A nanobody against a RelE/ParE family toxin

The target was a type II toxin-antitoxin system RelE/ParE family toxin from Niveispirillum sp.

Target sequence: MPITWTAEAIGDLQSIRLYIADFNPAAAEGMARRLLDAAEGLVLFPARGERVAGNRRRLSTVPPYSIYYMLEQEQVVILRVLHDRRDISAL

Starting nanobody, numbered sequentially along the chain: QVQLVESGGGLVQAGGSLRLSCAASGRTFDIFIIGWFRQAPGKEREFVAAIEWDSGTTYYADSVKGRFTISRDNAKNTVYLQMNSLKPEDTAVYYCAARTDPRGTSPRRGFDYWGQGTQVTVSS

This is the structural model for those sequences.
């Protein structure tokens, strides 16, 4: 099952890399790798993430980040990658 | 404003242990990540360890993994660095530093607040 990343999700991943790389470039690469690997696991197990509002699902296997995605037209669409405590409290 | 005060530095023999403390005060709810950097004479300041204030996620420099442990005591607004199996190359001034991430704005780059530093000297 193919994986598609939205522009927003790609930007989220880049922001996470930049944040960590400011003090620890090796850890930034490690976190990015873990998030990419977790998303790739959805190819085999697309329903692994818990259902959230609407048709979206959340995968929380790489704390403190969650991967938000949906299943559409025989593909996994990665919507966002957000920090559990800071990125979703913007209002 | 956030104020940071380090303590616990000193002279120790190689193989020994020290625990550094960093007491945070002021607008501590603004802290996103807090941690430790060190600077030896003639060298650039380098990252040692950090902990995210709310999530508890920890980061370590490769040179200290397995020997140093960062922790926090939320009730005391204090961060600790437990340093075990100390080596002469760990000799440096250790600085506590914090990065804030004000609500509703883009994340800032770099660490905004710094303590005065505490000397750690490891003799052979």
């Amino acid at each position: 099952m193919p994986i598609t990343w939205t522009a927003e999700a790609i930007g989220d991943l880049q922001s996470i890399r930049l944040y960590i790389a400011d003090f620890n470039p090796a850890a930034a690469e490690g976190m990015a790798r873990r998030l990419l690997d977790a998303a790739e696991g959805l190819v085999l197990f697309p329903a692994r993430g818990e259902r959230v509002a609407g048709n979206r699902r959340r995968l929380s296997t790489v704390p403190p980040y969650s991967i938000y995605y949906m299943l559409e037209q025989e593909q996994v669409v990665i919507l966002r990658v957000l920090h559990d405590r800071r990125d979703i409290s913007a209002l | 404003q956030v104020q940071l005060v380090e303590s616990g530095g000193g002279l120790v023999q190689a193989g020994g242990s020290l625990r550094l403390s960093c007491a945070a005060s002021g607008r501590t709810f603004d802290i996103f990540i807090i941690g430790w950097f060190r600077q030896a004479p003639g060298k650039e300041r380098e990252f040692v360890a950090a902990i995210e204030w709310d999530s508890g996620t920890t980061y370590y420099a490769d040179s200290v993994k397995g020997r140093f442990t960062i922790s926090r005591d939320n009730a005391k607004n204090t961060v600790y660095l437990q340093m075990n199996s100390l080596k002469p190359e760990d000799t440096a001034v250790y600085y506590c530093a914090a990065r804030t991430d004000p609500r509703g704005t883009s994340p800032r780059r770099g660490f905004d607040y710094w303590g005065q530093g505490t000397q750690v000297t490891v003799s052979s």

All structures and outcomes described here were predicted by a model and have not been verified by measurement.

The first candidate carried Asp101Gln, which left the nanobody a weaker predicted binder than the template, the best design so far and at this point the starting sequence. The change removed a negative charge from the binder's CDR3 loop. Neither version could be placed reliably on the target, so no contact explained the loss.

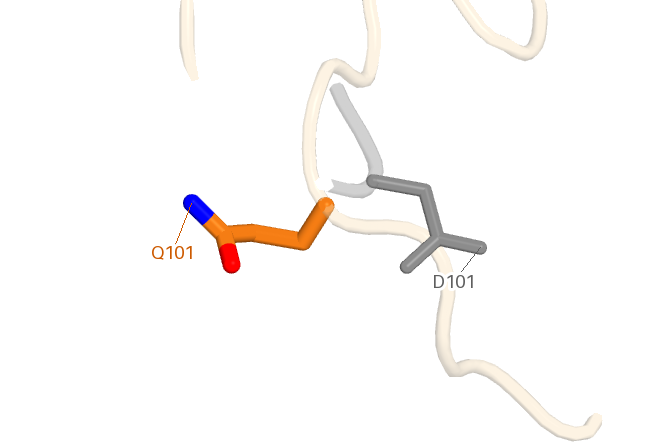
Asp101Gln is shown with the old binder laid onto the new pose, old side chain gray and new orange; target residues, blue in these close-ups, are too distant to be drawn. Only one of the repeated predictions is pictured each time, with dashes for its possible hydrogen bonds; the text counts only contacts that most of the models share.

With Ser55Ala and Tyr59Phe introduced together, the model gave looser binding. Each change stripped a hydroxyl group from CDR2. The binding position remained uncertain, and the cost could not be assigned to either.

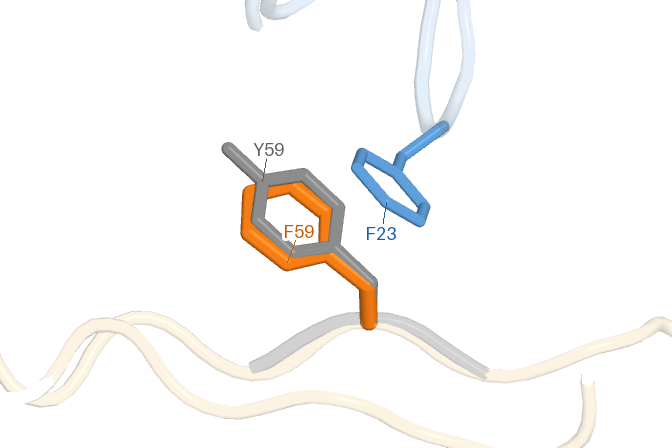
Tyr59Phe is shown near the target's Phe23, with the old binder laid onto the new pose.

When Phe111Pro was tested, it came out behind the template in the prediction. Proline removed an aromatic ring from CDR3 and restricted the backbone, but without a dependable complex it was unclear which mattered.

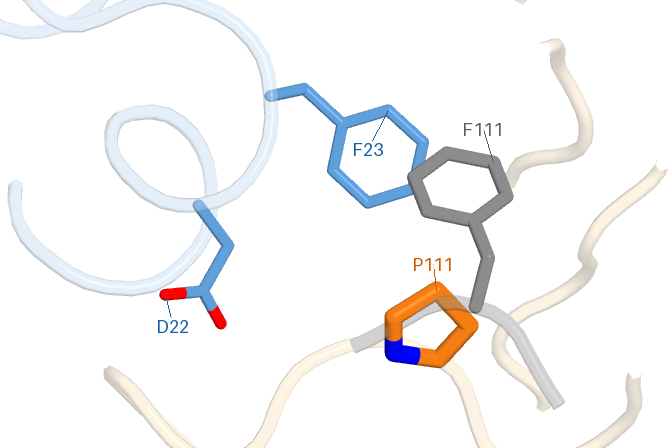
Phe111Pro is shown with the target's Asp22 and Phe23.

Phe32Tyr and Ser55Ala made the nanobody a weaker binder in the model. Adding a hydroxyl in CDR1 while removing one in CDR2 again yielded no settled orientation, and the starting sequence remained the template.

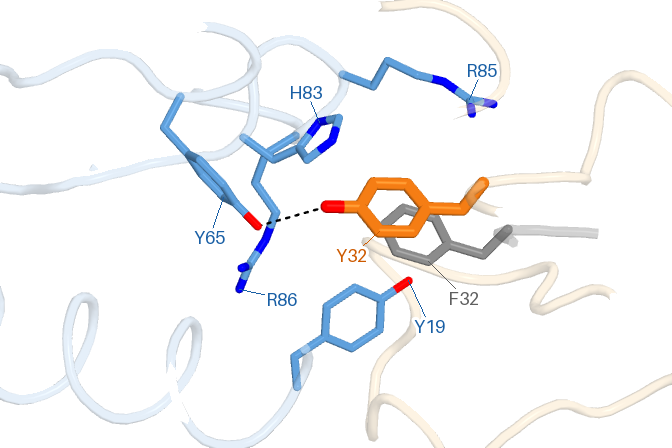
Phe32Tyr is shown with the target's Tyr19, Tyr65, His83, Arg85 and Arg86.

Introducing Thr57Val and Arg108Gly produced far tighter predicted binding, and this candidate became the template. A well-defined complex now appeared. In CDR2, Val57 rested against the target's Pro64, a nonpolar ring suited to a side chain with a methyl in place of threonine's hydroxyl. In CDR3, Gly108 only grazed the target's Asp22. Better nonpolar contact, the removal of a bulky arginine, or both could have been responsible.

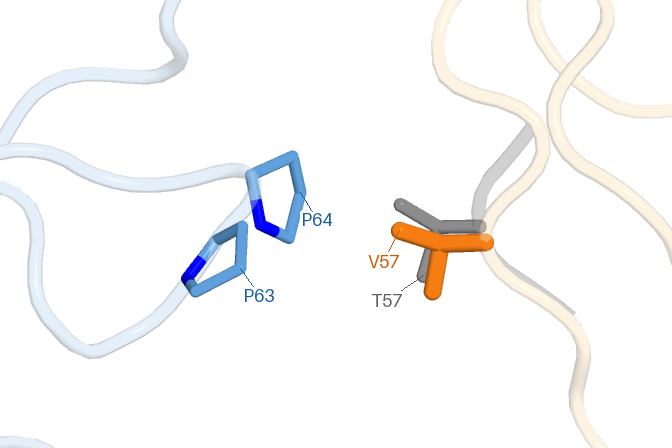
Thr57Val is shown with the target's Pro63 and Pro64.

A candidate with Ser106Arg and Gly110Asn came out far behind the new template in the calculation. In CDR3, Ser106 had made no lasting contact and Gly110 had just brushed the target's Asp22. With both enlarged, the complex became uncertain. Crowding or an altered loop shape was plausible, though the sparse contacts gave little evidence.

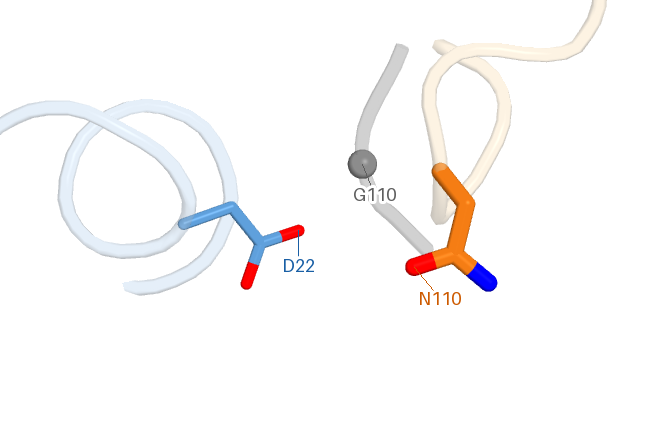
Gly110Asn is shown with the target's Asp22.

Ile33Leu left the nanobody a far weaker predicted binder. Both isomers at this CDR1 position lay against the target's Tyr19 and Phe23, but the target's Arg85 lost its hydrogen bonds to the backbone of binder residues 29 and 31 and its salt bridge to the binder's Asp54. The exact shape of isoleucine seemed to help keep neighboring polar groups aligned.

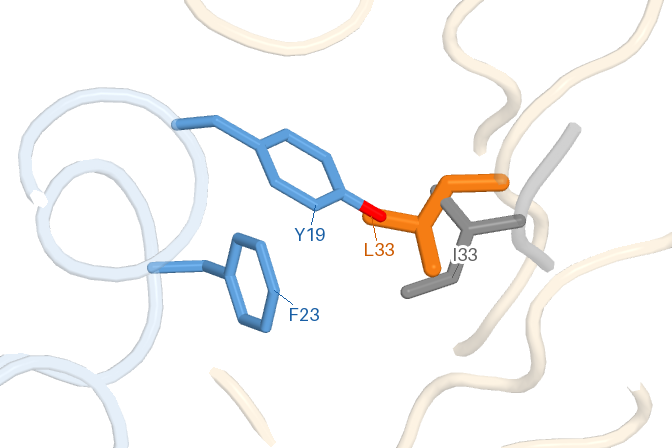
Ile33Leu is shown with the target's Tyr19 and Phe23.

With Phe29Ser and Phe32Ile, modelled binding tightened, and both CDR1 changes were carried forward. Residue 29 kept its hydrogen bond to the target's Arg85, which used the backbone and needed no ring. Phe32 had touched the target's Tyr19, His83 and Arg85, whereas the smaller Ile32 met only Arg85.

The surrounding interface also shifted. The binder's Glu52 and Val57 gained contact with the target's Pro64 and Pro63, respectively, and its Arg99 formed a hydrogen bond to the backbone of the target's Tyr19. That tyrosine lost its contact with the binder's Ile33 and its hydrogen bond to Glu52. A slimmer CDR1 may have let the nanobody seat itself better, but neither change was tried alone.

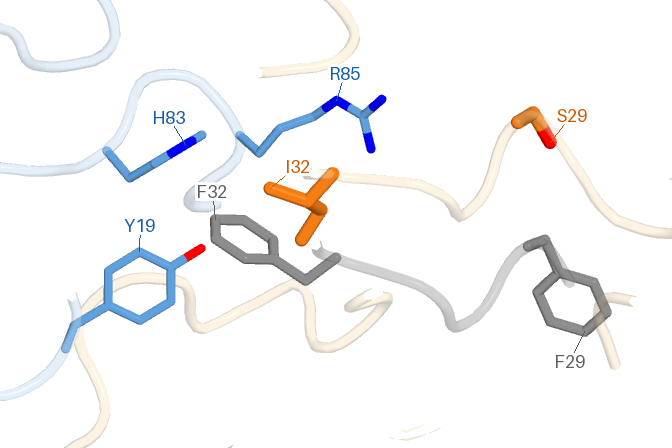
Phe32Ile and Phe29Ser are shown with the target's Tyr19, His83 and Arg85.

Tested together, Ile33Val and Ser55Ile fell far behind the template in the prediction, and the complex lost definition. Ile33 had leaned on the target's Phe23, while Ser55 had skimmed its Pro63 and Pro64. Valine may have left a gap at the first site, or isoleucine crowded the second.

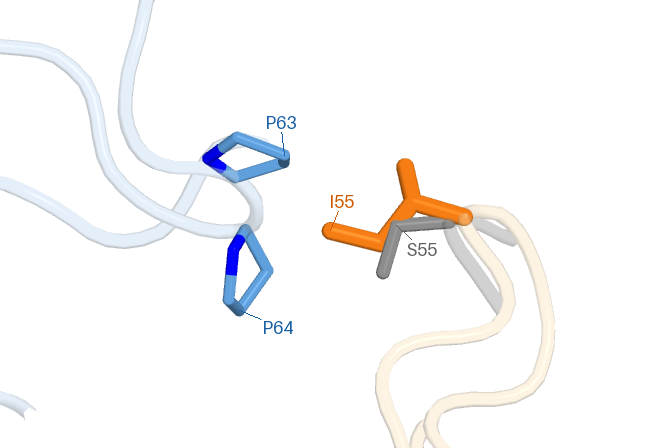
Ser55Ile is shown with the target's Pro63 and Pro64, the variant laid onto the earlier design's pose.

Pro107Arg and Arg109Glu yielded a weaker binder in the model. In CDR3, Pro107 had sat against the target's Leu18, but arginine made only glancing contact with the target's Ser15 and Tyr19. Arg109 had been at the fringe of the target's Asp22, and glutamate found no steady partner. The lost nonpolar contact or repulsion between the acids could have contributed.

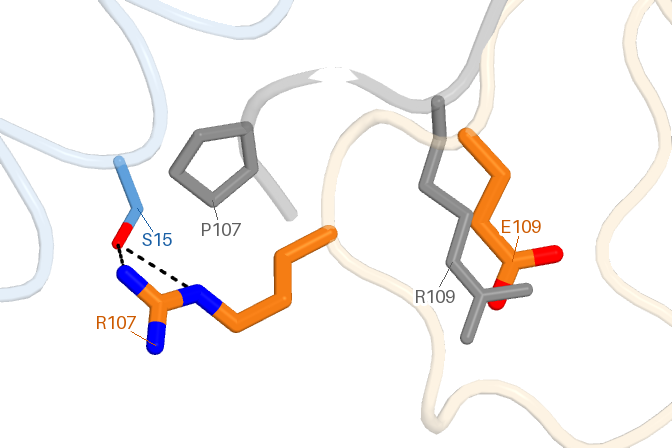
Pro107Arg and Arg109Glu are shown with the target's Ser15, the old binder laid onto the new pose.

On introducing Tyr59Trp and Ser106Asn, predicted binding became far looser. Tyr59 had fitted against the target's helical residues Ile20, Phe23 and Ala27, whereas Ser106 had merely brushed its Tyr19. The candidate could not be placed reliably. Tryptophan may have been too large for that site, although the asparagine could not be excluded as a cause.

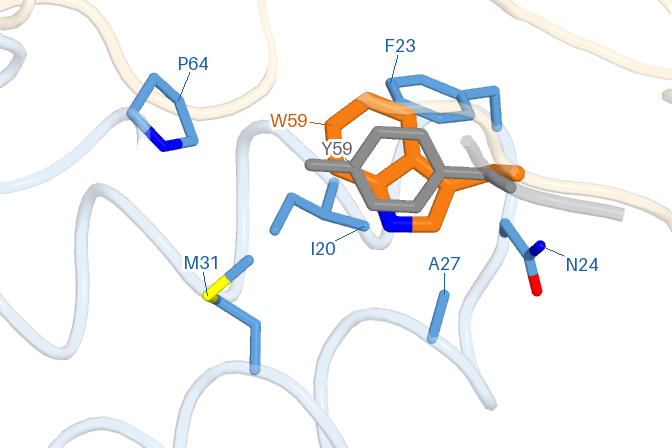
Tyr59Trp is shown with the target's Ile20, Phe23, Asn24, Ala27, Met31 and Pro64.

Arg109Ser came out about level with the template in the calculation and was not retained. A faint contact with the target's Asp22 gave way to an equally faint one with its Tyr19. The binder's Ile32 and Arg99 picked up the target's His83 and Phe23, respectively, while Tyr59 lost the target's Ile20. The positive charge at position 109 appeared dispensable.

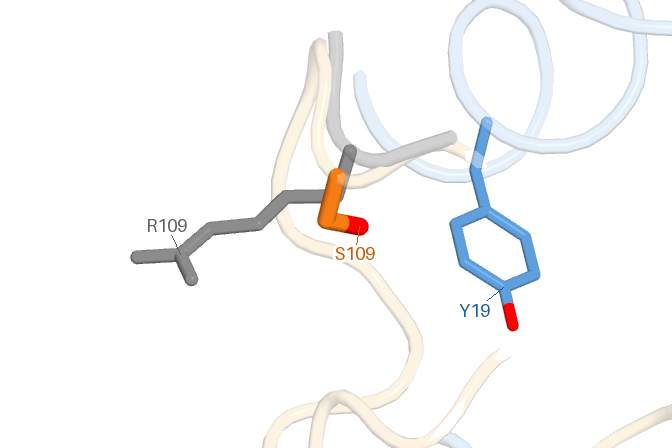
Arg109Ser is shown with the target's Tyr19.

Pro102Phe made the nanobody a stronger predicted binder and was adopted into the template. The CDR3 proline had hardly reached the target's Arg85 and Arg86. Phenylalanine lay against both, and against the target's Tyr19 and His83, while the binder's Ile32 moved its contact from Arg85 to His83. A flat aromatic ring suits both other rings and arginine side chains, and it probably filled space that proline had left open.

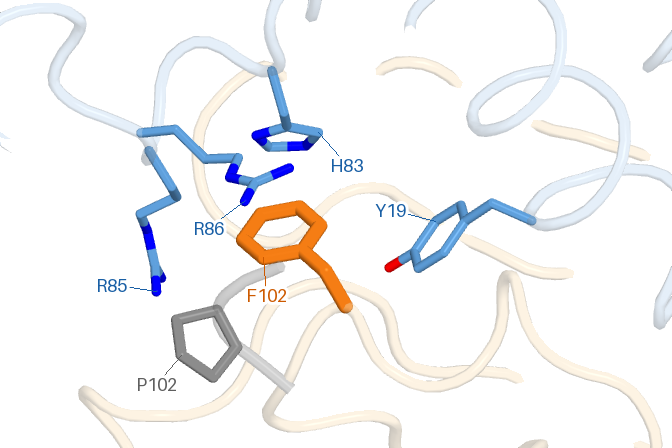
Pro102Phe is shown with the target's Tyr19, His83, Arg85 and Arg86, the old binder laid onto the new pose.

With Ser55Tyr and Arg109Tyr, the model gave far looser binding. Tyr55 kept serine's contact with the target's Pro64 and extended to its His83 and Asp84, while Tyr109 only skirted the target's Asp22 and Phe23. However, the binder's Asp54 no longer lay against the target's Arg85, nor Val57 against its Pro63. The ring at position 55 may have displaced its CDR2 neighbors, though its effect was not isolated.

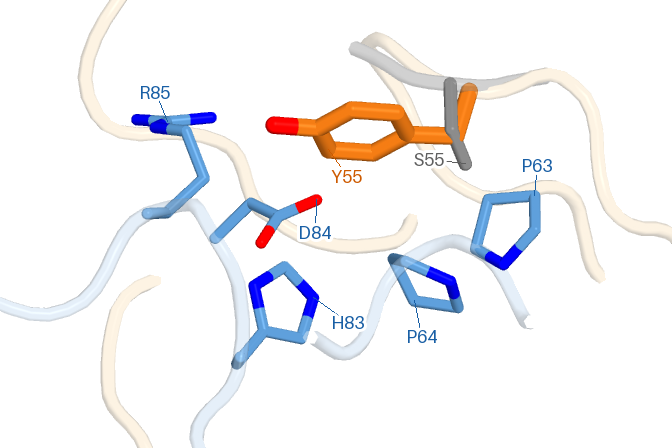
Ser55Tyr is shown with the target's Pro63, Pro64, His83, Asp84 and Arg85.

When Asp101Gly and Phe111Tyr were tested, they ranked far behind the template in the prediction, with no dependable complex. Asp101 had lightly touched the target's Tyr19, and Phe111 had rested on its Phe23. Glycine may have slackened CDR3, or the added hydroxyl may have suited the nonpolar contact poorly.

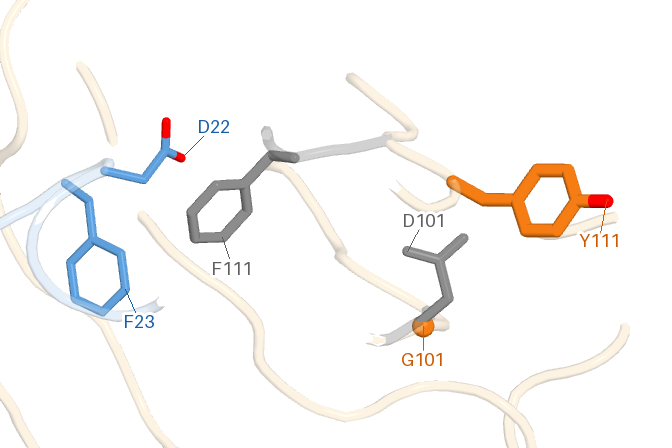
Phe111Tyr and Asp101Gly are shown with the target's Asp22 and Phe23, the variant laid onto the earlier design's pose.

Arg109Lys and Gly110Tyr left a weaker binder in the model. Lysine stayed as marginal to the target's Asp22 as arginine had been, while Tyr110 pressed against that residue, which glycine had only grazed. The target's Tyr19 lost both its backbone hydrogen bond from the binder's Arg99 and its contact with Phe102, suggesting that added bulk had shifted CDR3.

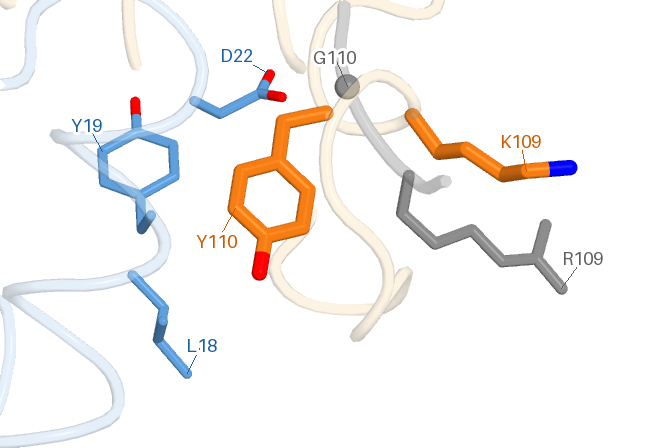
Gly110Tyr and Arg109Lys are shown with the target's Leu18, Tyr19 and Asp22.

Introducing Arg99Asn and Arg109Leu held predicted binding about steady, and the template was kept. Arg99 had lain along the target's Tyr19, hydrogen-bonded to its backbone and formed a salt bridge with the target's Asp22. Asparagine scarcely reached Tyr19, but Leu109 now covered both residues. The binder's Thr105 gained the target's Leu82, and Pro107 its Tyr19 and His83, while the binder's Ile32, Asp54 and Phe102 lost close contact with His83, Arg85 and Tyr19, respectively. The gains apparently offset the losses.

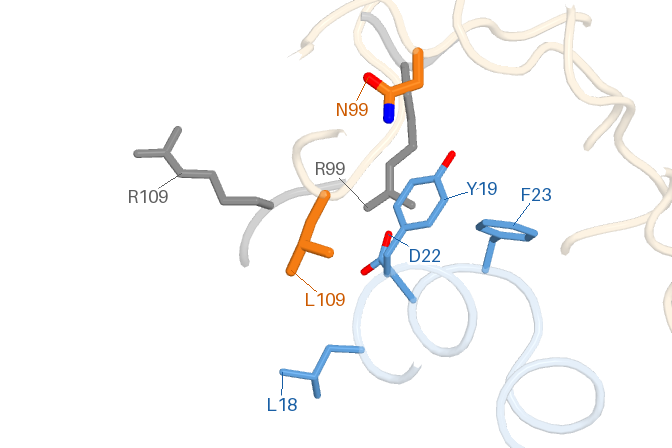
Arg99Asn and Arg109Leu are shown with the target's Leu18, Tyr19, Asp22 and Phe23.

A candidate bearing Ala50Gly and Phe111Leu came out far behind in the calculation, and its position became uncertain. Ala50 in CDR2 had no stable target contact, so glycine may have acted on the binder's own structure. Leucine removed the aromatic ring that had met the target's Phe23, another possible cause.

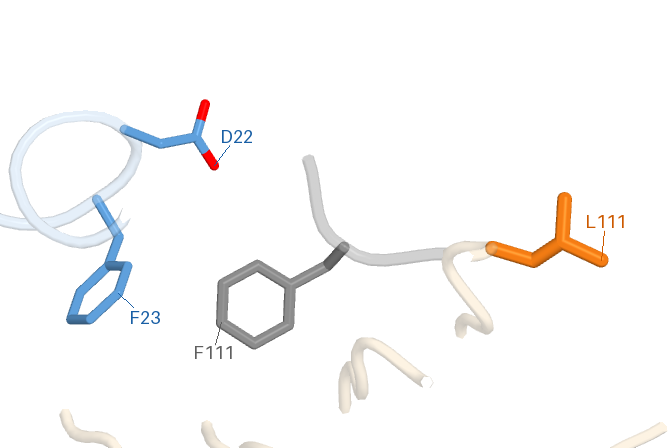
Phe111Leu is shown with the target's Asp22 and Phe23, the variant laid onto the earlier design's pose.

Phe102Tyr left the nanobody a weaker predicted binder. Tyrosine kept the contact with the target's Arg86 but lost those with its Tyr19, His83 and Arg85, although the binder's Ile32 regained Arg85. The extra hydroxyl probably did not fit the site that phenylalanine had occupied.

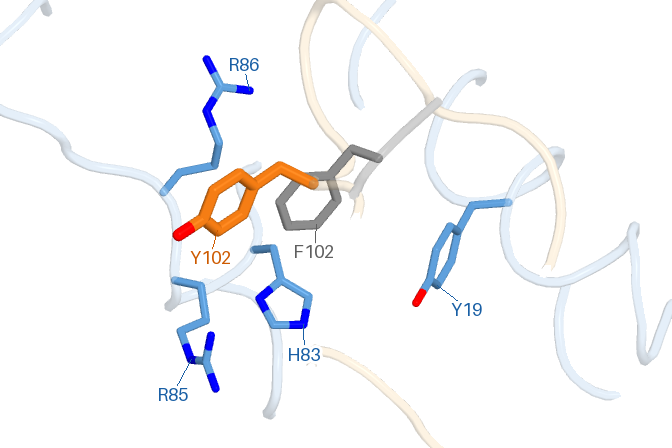
Phe102Tyr is shown with the target's Tyr19, His83, Arg85 and Arg86.

The best design combined Phe29Ser, Phe32Ile, Thr57Val, Pro102Phe and Arg108Gly. It had a well-defined modelled interface and was predicted to bind far better than the starting nanobody.

Final sequence: QVQLVESGGGLVQAGGSLRLSCAASGRTSDIIIIGWFRQAPGKEREFVAAIEWDSGVTYYADSVKGRFTISRDNAKNTVYLQMNSLKPEDTAVYYCAARTDFRGTSPGRGFDYWGQGTQVTVSS

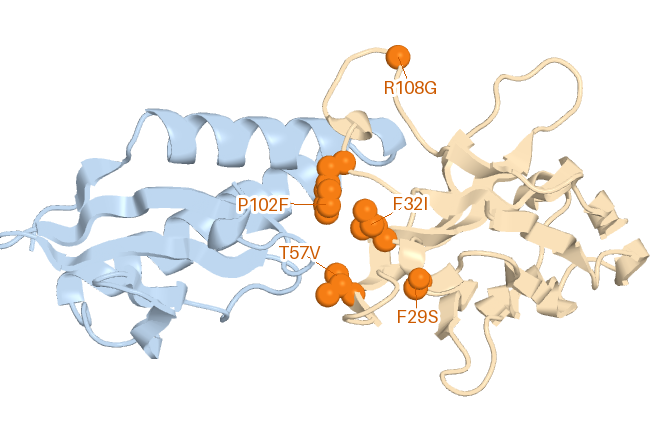
The whole final complex is shown with the target pale blue, the binder pale orange and the side chains that differ from the start as orange spheres.

The predictions favored a binder that surrounded the target's Phe23 with nonpolar and aromatic side chains: Ile33, Tyr59, Phe111 and the framework residues Phe37 and Phe47. They also favored an unsubstituted phenyl ring at binder position 102, among the target's Tyr19, His83, Arg85 and Arg86, and compact residues, Ser55 and Val57, against its Pro63 and Pro64.

Polar contacts completed the preferred interface. The target's Arg85 was held by the binder's Asp54 and the backbone of residues 29 and 31, its His83 by Glu52, and its Asn24 by the backbone of Tyr60. The binder's Arg99 engaged the target's Tyr19 and Asp22, but could be given up when leucine was also placed at position 109, which tolerated serine as well.

The predictions argued against leucine at binder position 33 and tyrosine at 102. Less directly, since most of the evidence came from paired changes, they discouraged replacing Tyr59 or Phe111 and enlarging Ser55, Ser106 or Gly110. Added bulk was favored where it filled open space without dislodging the contacts around it.